# Side-chain swaps in a minibinder against a Pelistega isochorismatase-like protein

The binder covers one helix and the neighbouring loops of an isochorismatase-like domain-containing protein from Pelistega, a surface that mixes aliphatic, aromatic and polar side chains. Structures and effects on binding are all computational estimates, and none has been measured.

Target sequence: MLLRAQDCIVVMIDHQEKLMPSMMNVQQVLANSLAILKATDLFKIPVITTEHYPDKIGKTISDLYAYRGEVIEKKTFSAAKEHGFIQKLVEISQHTKRTHLLFIGCETHVCVLQSLLGIHEQNHYQCYLVVDACGSRKSIDKEMALRRASQAGVTLLSTEMVLFEWLESGDNPFFKPIIQDIKQLT

Starting binder: SEADRRREGFAELAIESYEEAVARGDPSAKDPSSQEAYRRHLREREELRRRRRRRESGDDEDR

Here is the predicted structure of the unmutated complex.
């Protein structure tokens, strides 16, 4: 099933100042995450953000800070075990009818994977992993996370897939600014 | 309705998540705002269950 902008919520997992610099391909992960988040601003798609131990790992990285939506601090790896996160997610879904969750962030194989699997098993949401907007320190960890998510029935997407599916056609009024961002991605 | 069933499911998820936090002693479950949200979800679940029961019995006293 194709994505529709009106069905989606974007979940930003732990794009934090002291964590992001160690991610493999960090510049690509940041650029892809930013392109998605700028599009959420255009389409008015809700964003929820987590920060893991922000007193130790820092706040959401400045590049993405403007788009972070409501921030849920957590001490668990899985956001699904954080009742504040579940409460916010349910609040958004009750008001907007949105049930499609796009996960971006880091680390792909830790907080991202555990959060998306925790939500996916509850059968109330369709979960998606935006692969090139997620990072891990090592490629093997990311590879295994992608395989495990796919085996669980989580749909894997690229940033460009997300953006074109939200646009639907070249006649969309947001086509030009989104295409400009896509052209800058490597 | 399908919309009501979905809303009831979301309330159930929030209720179960809060009750699990209480059971494991999570200090954030003691926040007054978390407790108030929990009570709100309980009320919403009951309201939606009551609406469903009326529809299934064919009793439409709400009109």
């Amino acid at each position: 099933m194709l994505l529709r902008a009106q069905d989606c919520i974007v979940v930003m997992i732990d794009h934090q100042e002291k964590l992001m610099p160690s991610m493999m391909n960090v510049q690509q992960v940041l650029a892809n995450s930013l392109a998605i988040l700028k599009a959420t601003d255009l389409f008015k798609i809700p964003v929820i953000t987590t920060e893991h131990y922000p007193d130790k790992i820092g706040k959401t990285i400045s590049d993405l800070y403007a788009y972070r939506g409501e921030v849920i601090e957590k001490k668990t790896f899985s956001a699904a075990k954080e009742h504040g996160f579940i409460q916010k997610l349910v609040e958004i879904s009750q008001h907007t009818k949105r049930t499609h969750l796009l996960f971006i962030g880091c680390e792909t194989h830790v907080c991202v994977l555990q959060s998306l699997l925790g939500i996916h098993e509850q059968n109330h949401y369709q979960c998606y992993l935006v692969v090139d907007a997620c990072g891990s320190r090592k490629s093997i960890d990311k590879e295994m996370a992608l395989r495990r998510a796919s085996q669980a029935g989580v749909t894997l997407l690229s940033t460009e897939m997300v953006l074109f599916e939200w646009l639907e056609s070249g006649d969309n009024p947001f086509f030009k600014p989104i295409i400009q961002d896509i052209k800058q991605l490597t | 309705s399908e919309a009501d069933r979905r809303r009831e499911g979301f309330a159930e998820l929030a209720i179960e998540s809060y009750e699990e936090a209480v059971a494991r002693g999570d200090p954030s479950a003691k926040d007054p705002s978390s407790q108030e949200a929990y009570r709100r979800h309980l009320r919403e679940r009951e309201e939606l269950r009551r609406r469903r029961r009326r529809r299934e019995s064919g009793d439409d006293e709400d009109r």

Positions up to 63 refer to the binder, and all higher numbers to the target. At the start, binder helix 1 runs from target H124 and Y125 past V90 and I86 to H83, and a loop leads into helix 2, near target Q87. Each trial modifies the incumbent, the best design so far, and is compared with it.

## Trial 1: F to Y at position 10, D to F at position 26

F10, in helix 1, rests against target V90, S93, Q94, T99, H124 and Y125, while loop residue D26 lies near the similarly charged E82. The pair is expected to reduce affinity and is dropped. No reliable bound structure emerges, leaving the cause unclear.

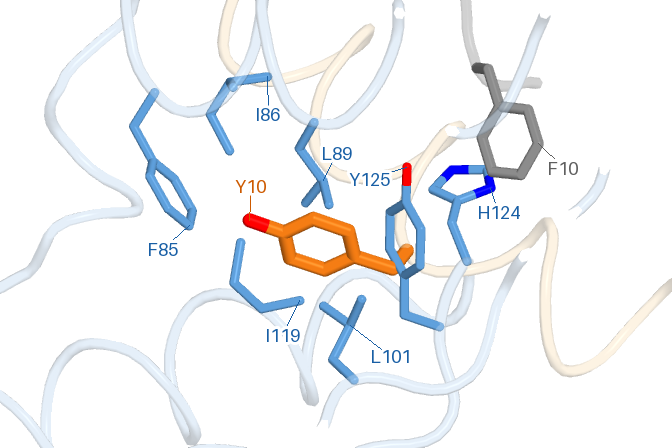
F to Y at position 10, overlaid on the earlier pose near target I86, H124 and Y125, with the old side chain gray, the new one orange and target residues blue. Each close-up shows one of several predicted models, with close polar atoms joined by dashes; the discussion ignores those that don't recur across predictions.

## Trial 2: A to F at position 14, H to N at position 41

A14, in helix 1, touches target V90, and H41, in helix 2, grazes Q87 and V90. These swaps are expected to enhance affinity greatly, and the variant becomes the incumbent. F14 spans H83, Q87 and V90, and N41 hydrogen-bonds to Q94. Binder S17, Y18 and S34 also engage H83, although F10 loses V90 and H124, and L13 loses Q122. The ring plausibly covers surface that alanine leaves open, but either swap may contribute.

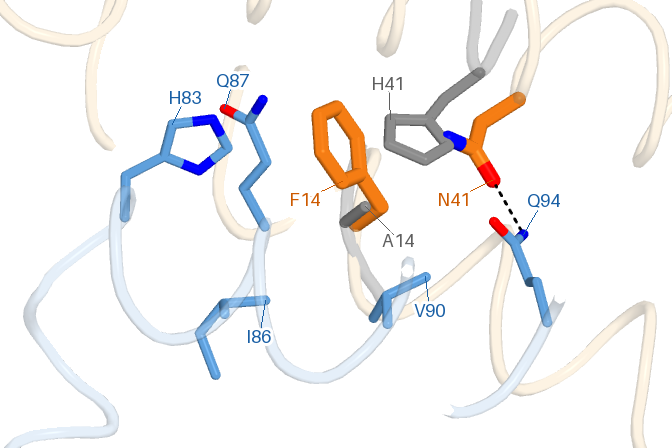
A to F at position 14 and H to N at position 41, with target H83, Q87, V90 and Q94.

## Trial 3: G to Q at position 9, L to I at position 13

In helix 1, G9 skims target H124 and L13 lies on I86 and V90. A large reduction in affinity is expected, so the incumbent stays. Q9 and I13 both meet H124, but I13 leaves I86 and S34 loses its bond to H83. Isoleucine, branched near the backbone, may fit poorly here.

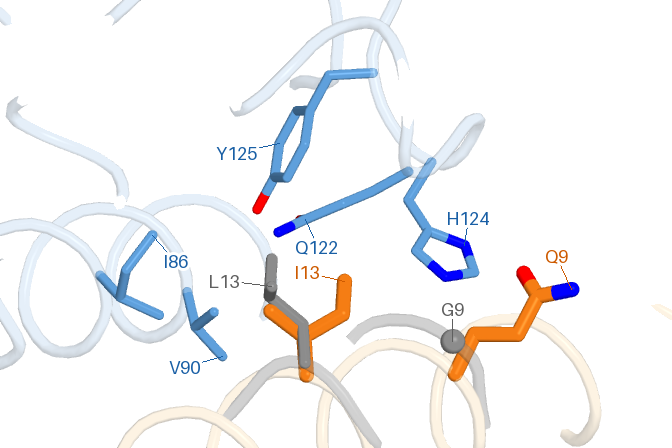
L to I at position 13 and G to Q at position 9, with target I86, V90 and H124.

## Trial 4: F to L at position 10, Y to L at position 18

F10 now contacts target S93, Q94, T99 and Y125, and Y18, further along helix 1, leans on H83. The two leucines are expected to reduce affinity sharply and are discarded. With no dependable pose, the loss cannot be assigned to either ring.

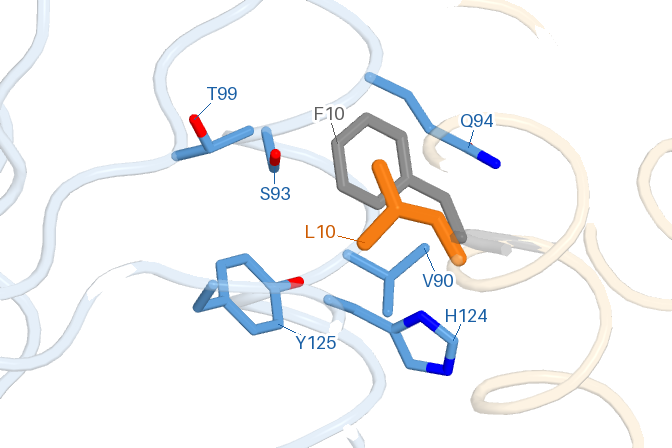
F to L at position 10, with target V90, S93, Q94 and Y125.

## Trial 5: Y to F at position 18, R to Q at position 40

Y18 lies against target H83, whereas R40, in helix 2, has no consistent partner. Affinity is expected to fall, and neither swap is kept. F18 still meets H83, Q40 remains unengaged and L13 gains Q122. These contacts do not explain the decline.

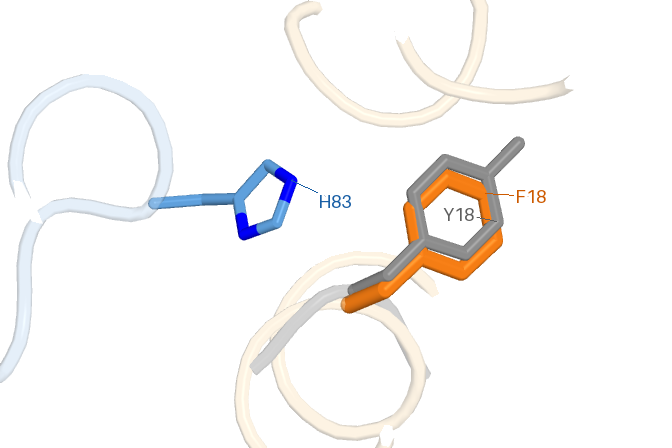
Y to F at position 18, beside target H83.

## Trial 6: L to N at position 13, Y to D at position 18

L13 covers target I86 and V90, and Y18 covers H83. This variant is expected to reduce affinity severely and is set aside. Its placement is uncertain, but small polar groups are presumably poor substitutes for two large packing side chains.

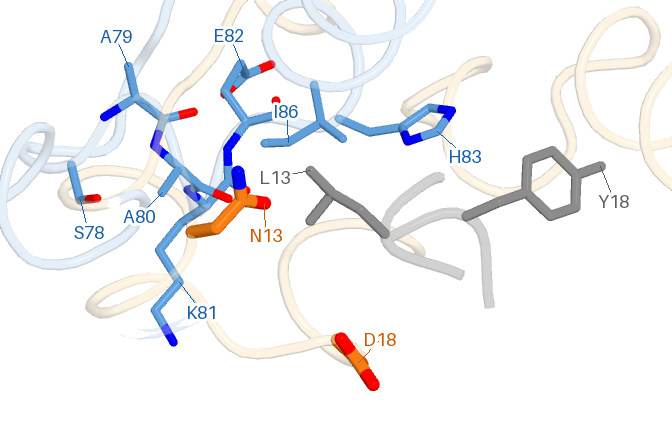
L to N at position 13 and Y to D at position 18, overlaid on the earlier pose near target E82, H83 and I86.

## Trial 7: G to S at position 9, L to M at position 13

G9 only brushes target H124, while L13 sits on I86 and V90. The expected result is reduced affinity, leaving the incumbent in place. S9 hydrogen-bonds to H124, and M13 adds I119, H124 and Y125 to leucine's partners. The wider contact does not account for the outcome.

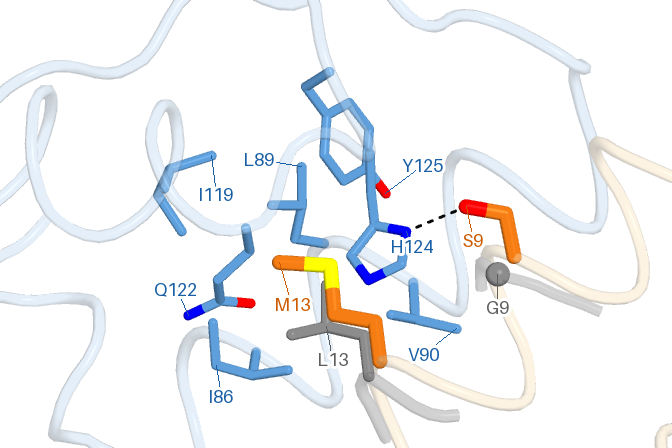
L to M at position 13 and G to S at position 9, with target I86, I119, H124 and Y125.

## Trial 8: Y to F at position 18, A to P at position 37

Y18 contacts target H83, and A37, in helix 2, lightly touches Q87. Affinity is expected to drop steeply, and the pair is rejected. No convincing pose is found. Because F18 retains a pose in trial 5, suspicion falls on the proline, which could disrupt the helix.

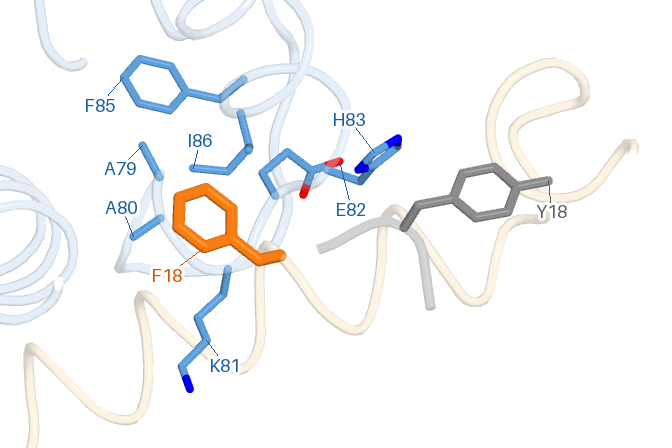
Y to F at position 18, overlaid on the earlier pose near target K81, E82 and H83.

## Trial 9: F to Y at position 10, R to F at position 24

F10 adjoins target S93, Q94, T99 and Y125, and R24, late in helix 1, hydrogen-bonds to the K81 backbone. The swaps are expected to reduce affinity greatly and are not retained. As in trial 1, a Y10 variant lacks a reliable pose. The hydroxyl may be hard to accommodate, though phenylalanine also cannot make R24's side-chain bond.

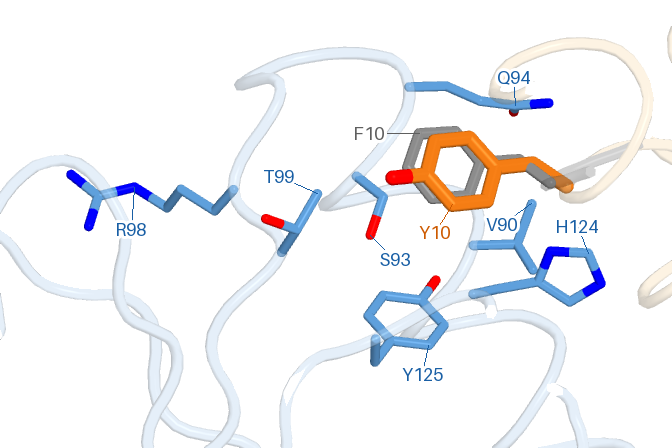
F to Y at position 10, with target S93, Q94, T99 and Y125.

## Trial 10: S to H at position 34, R to K at position 40

S34, in helix 2, hydrogen-bonds to target H83 and Q87, while R40 has no steady contact. Much lower affinity is expected, so the incumbent stands. H34 presses against both residues without those bonds, and K40 stays unengaged. L13 gains Y125, but binder A21 loses H83, suggesting that histidine crowds this end.

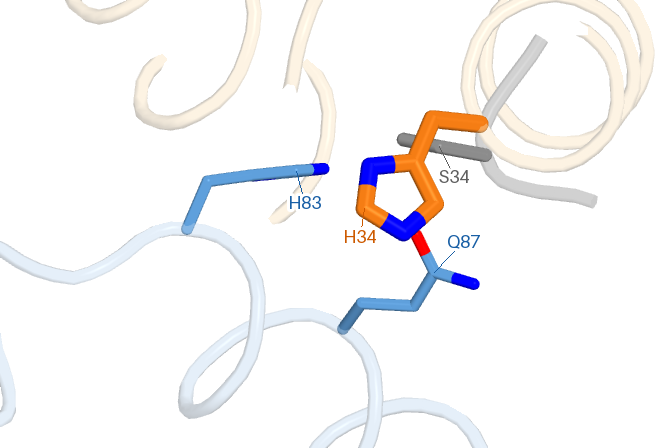
S to H at position 34, with target H83 and Q87.

## Trial 11: R to Y at position 6, L to Y at position 13

R6, early in helix 1, grazes target T99, and L13 meets I86 and V90. The tyrosines are expected to reduce affinity and are dropped. Y6 rests on T99, Y13 extends to Q122, H124 and Y125, and the G9 backbone bonds to H124. S34 loses its bond to H83, but the contacts offer no clear explanation.

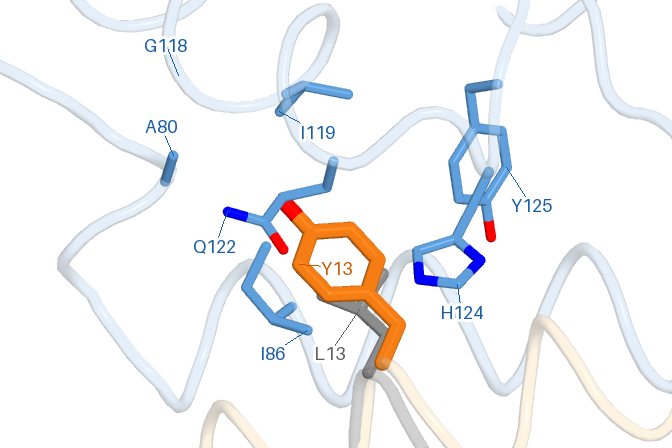
L to Y at position 13, with target I86, Q122, H124 and Y125.

## Trial 12: R to A at position 6, F to L at position 14

R6 is marginally in contact with target T99, while F14 bridges H83, Q87 and V90. Affinity is expected to be greatly reduced, and the variant is discarded. A6 has no steady partner. L14 trades H83 for I86, A21 and S34 also lose H83, and F10 shifts from T99 to V90. Together with trial 2, this suggests that a ring at position 14 helps seat the binder around H83.

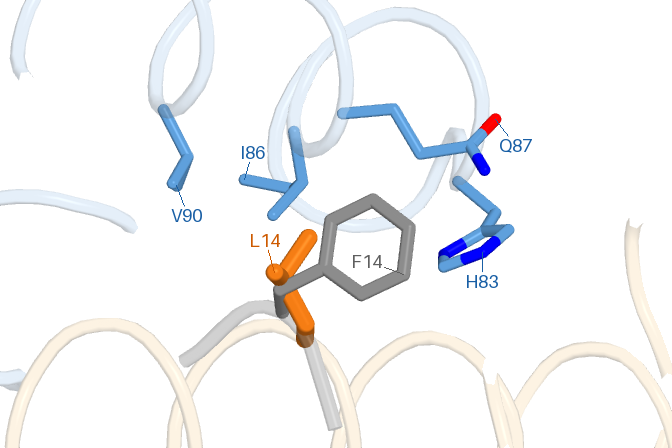
F to L at position 14, with target H83, I86, Q87 and V90.

## Trial 13: L to M at position 13, S to I at position 28

L13 rests on target I86 and V90, and loop residue S28 just reaches H83. The pair is expected to enhance affinity and forms the new incumbent. M13 moves to Q122, H124 and Y125, and I28 lies against H83. The Y18 backbone gains a hydrogen bond to H83 as S34 loses one. Since M13 also appears in the unfavorable trial 7, its companion swap seems to matter, and I28 may help by covering the histidine ring.

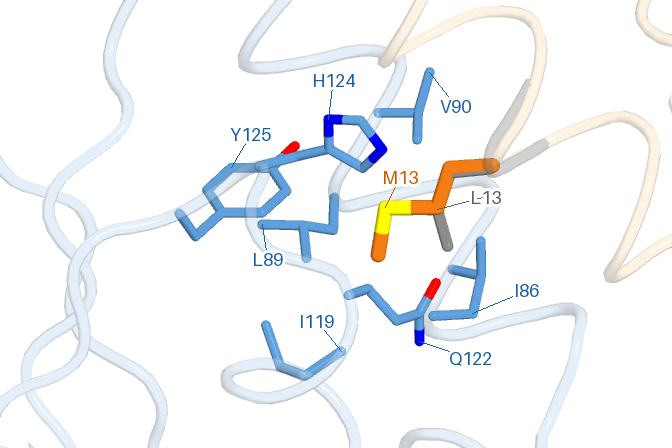
L to M at position 13, with target I86, Q122, H124 and Y125.

## Trial 14: R to Y at position 6, D to F at position 26

R6 brushes target T99 and H124, and D26 remains near E82. These swaps are expected to reduce affinity substantially and are not adopted. As with F26 in trial 1, there is no trustworthy pose, so any benefit from removing the charge repulsion goes unseen.

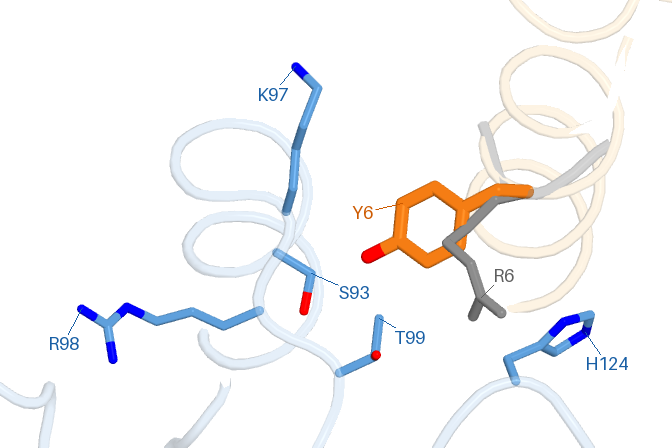
R to Y at position 6, overlaid on the earlier pose near target R98, T99 and H124.

## Trial 15: F to I at position 10, S to R at position 33

F10 touches target S93, Q94, T99 and Y125, while S33, in helix 2, skims Q87. Enhanced affinity is expected, and this variant takes over as the incumbent. I10 settles on V90 and Y125, R33 forms a salt bridge with E91 despite the nearby positive K88, and the G9 backbone bonds to H124. Compact nonpolar packing and charge pairing could both contribute.

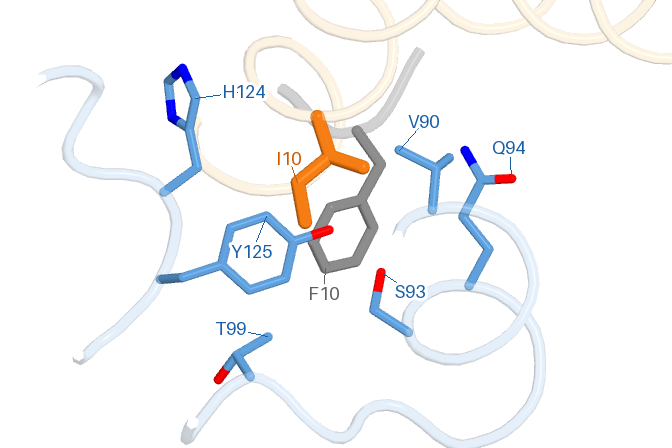
F to I at position 10, with target V90, Q94 and Y125.

## Trial 16: S to A at position 17, R to A at position 24

S17, in helix 1, hydrogen-bonds to target H83 and touches I86, whereas R24 now only grazes K81 and H83. The alanines are expected to reduce affinity and are rejected. A17 keeps I86 but cannot make the bond, and A24 scarcely meets H83. I10 gains Q94 and I28 gains Q87, but F14 and Y18 stop packing against H83, and G9 loses its bond to H124. The serine hydroxyl may help organize the residues around H83.

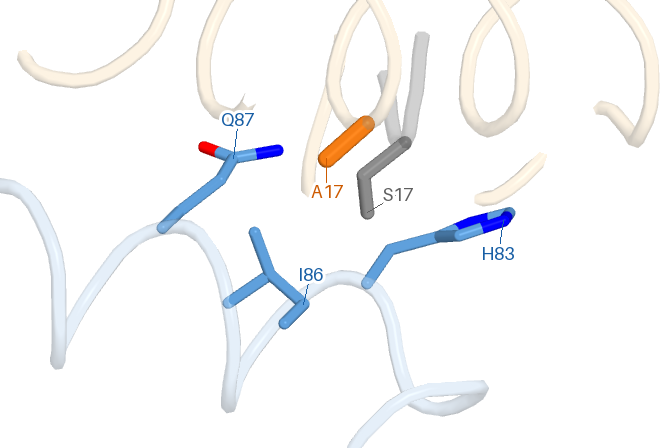
S to A at position 17, with target H83, I86 and Q87.

## Trial 17: I to Q at position 10, R to S at position 33

I10 lies on target V90 and Y125, and R33 pairs with E91 near K88. Affinity is expected to decline, so the incumbent is retained. Q10 keeps only Y125, S33 merely brushes Q87, and R6 loses a hydrogen bond to the H124 backbone. Losing the nonpolar contact, the salt bridge or both probably accounts for this.

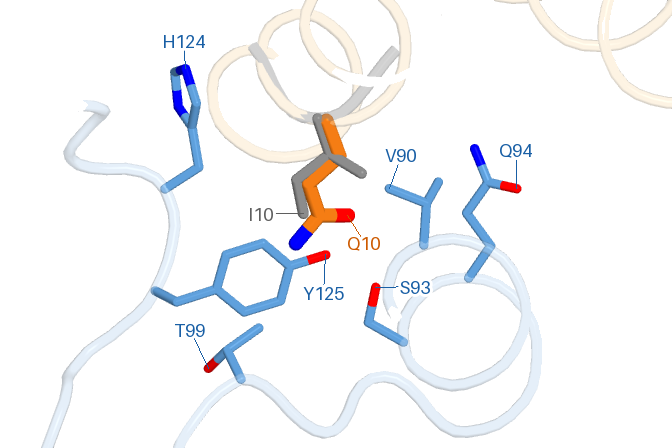
I to Q at position 10, with target V90, Q94 and Y125.

## Final design and the target's preferences

The overall best design comes from trial 15 and carries I10, M13, F14, I28, R33 and N41. It has a confidently modelled interface and is expected to enhance affinity greatly over the start.

Final binder: SEADRRREGIAEMFIESYEEAVARGDPIAKDPRSQEAYRRNLREREELRRRRRRRESGDDEDR

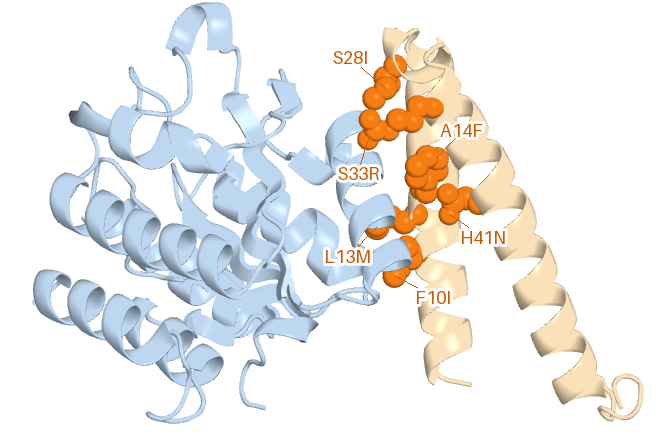
The final complex, with the target pale blue, the binder pale orange and side chains that differ from the start as orange spheres.

The predictions favor a nonpolar face on helix 1: isoleucine at position 10 against target V90 and Y125, flexible methionine at 13 against I86, Q122 and Y125, and phenylalanine at 14 across H83, Q87 and V90. They also favor enclosing target H83 with a hydrogen-bonding S17, an aromatic Y18, a small A21 and an aliphatic I28. Helix 2 supplies polar partners, R33 for target E91, S34 for Q87 and N41 for Q94, while R6 and the G9 backbone bond to H124.

The predictions disfavor variants with tyrosine at 10, leucine at 14, phenylalanine at 26, histidine at 34 or proline at 37, as well as those replacing G9 or Y18. More contact alone does not ensure higher predicted affinity. Every trial pairs two swaps, so each single-position preference remains an inference.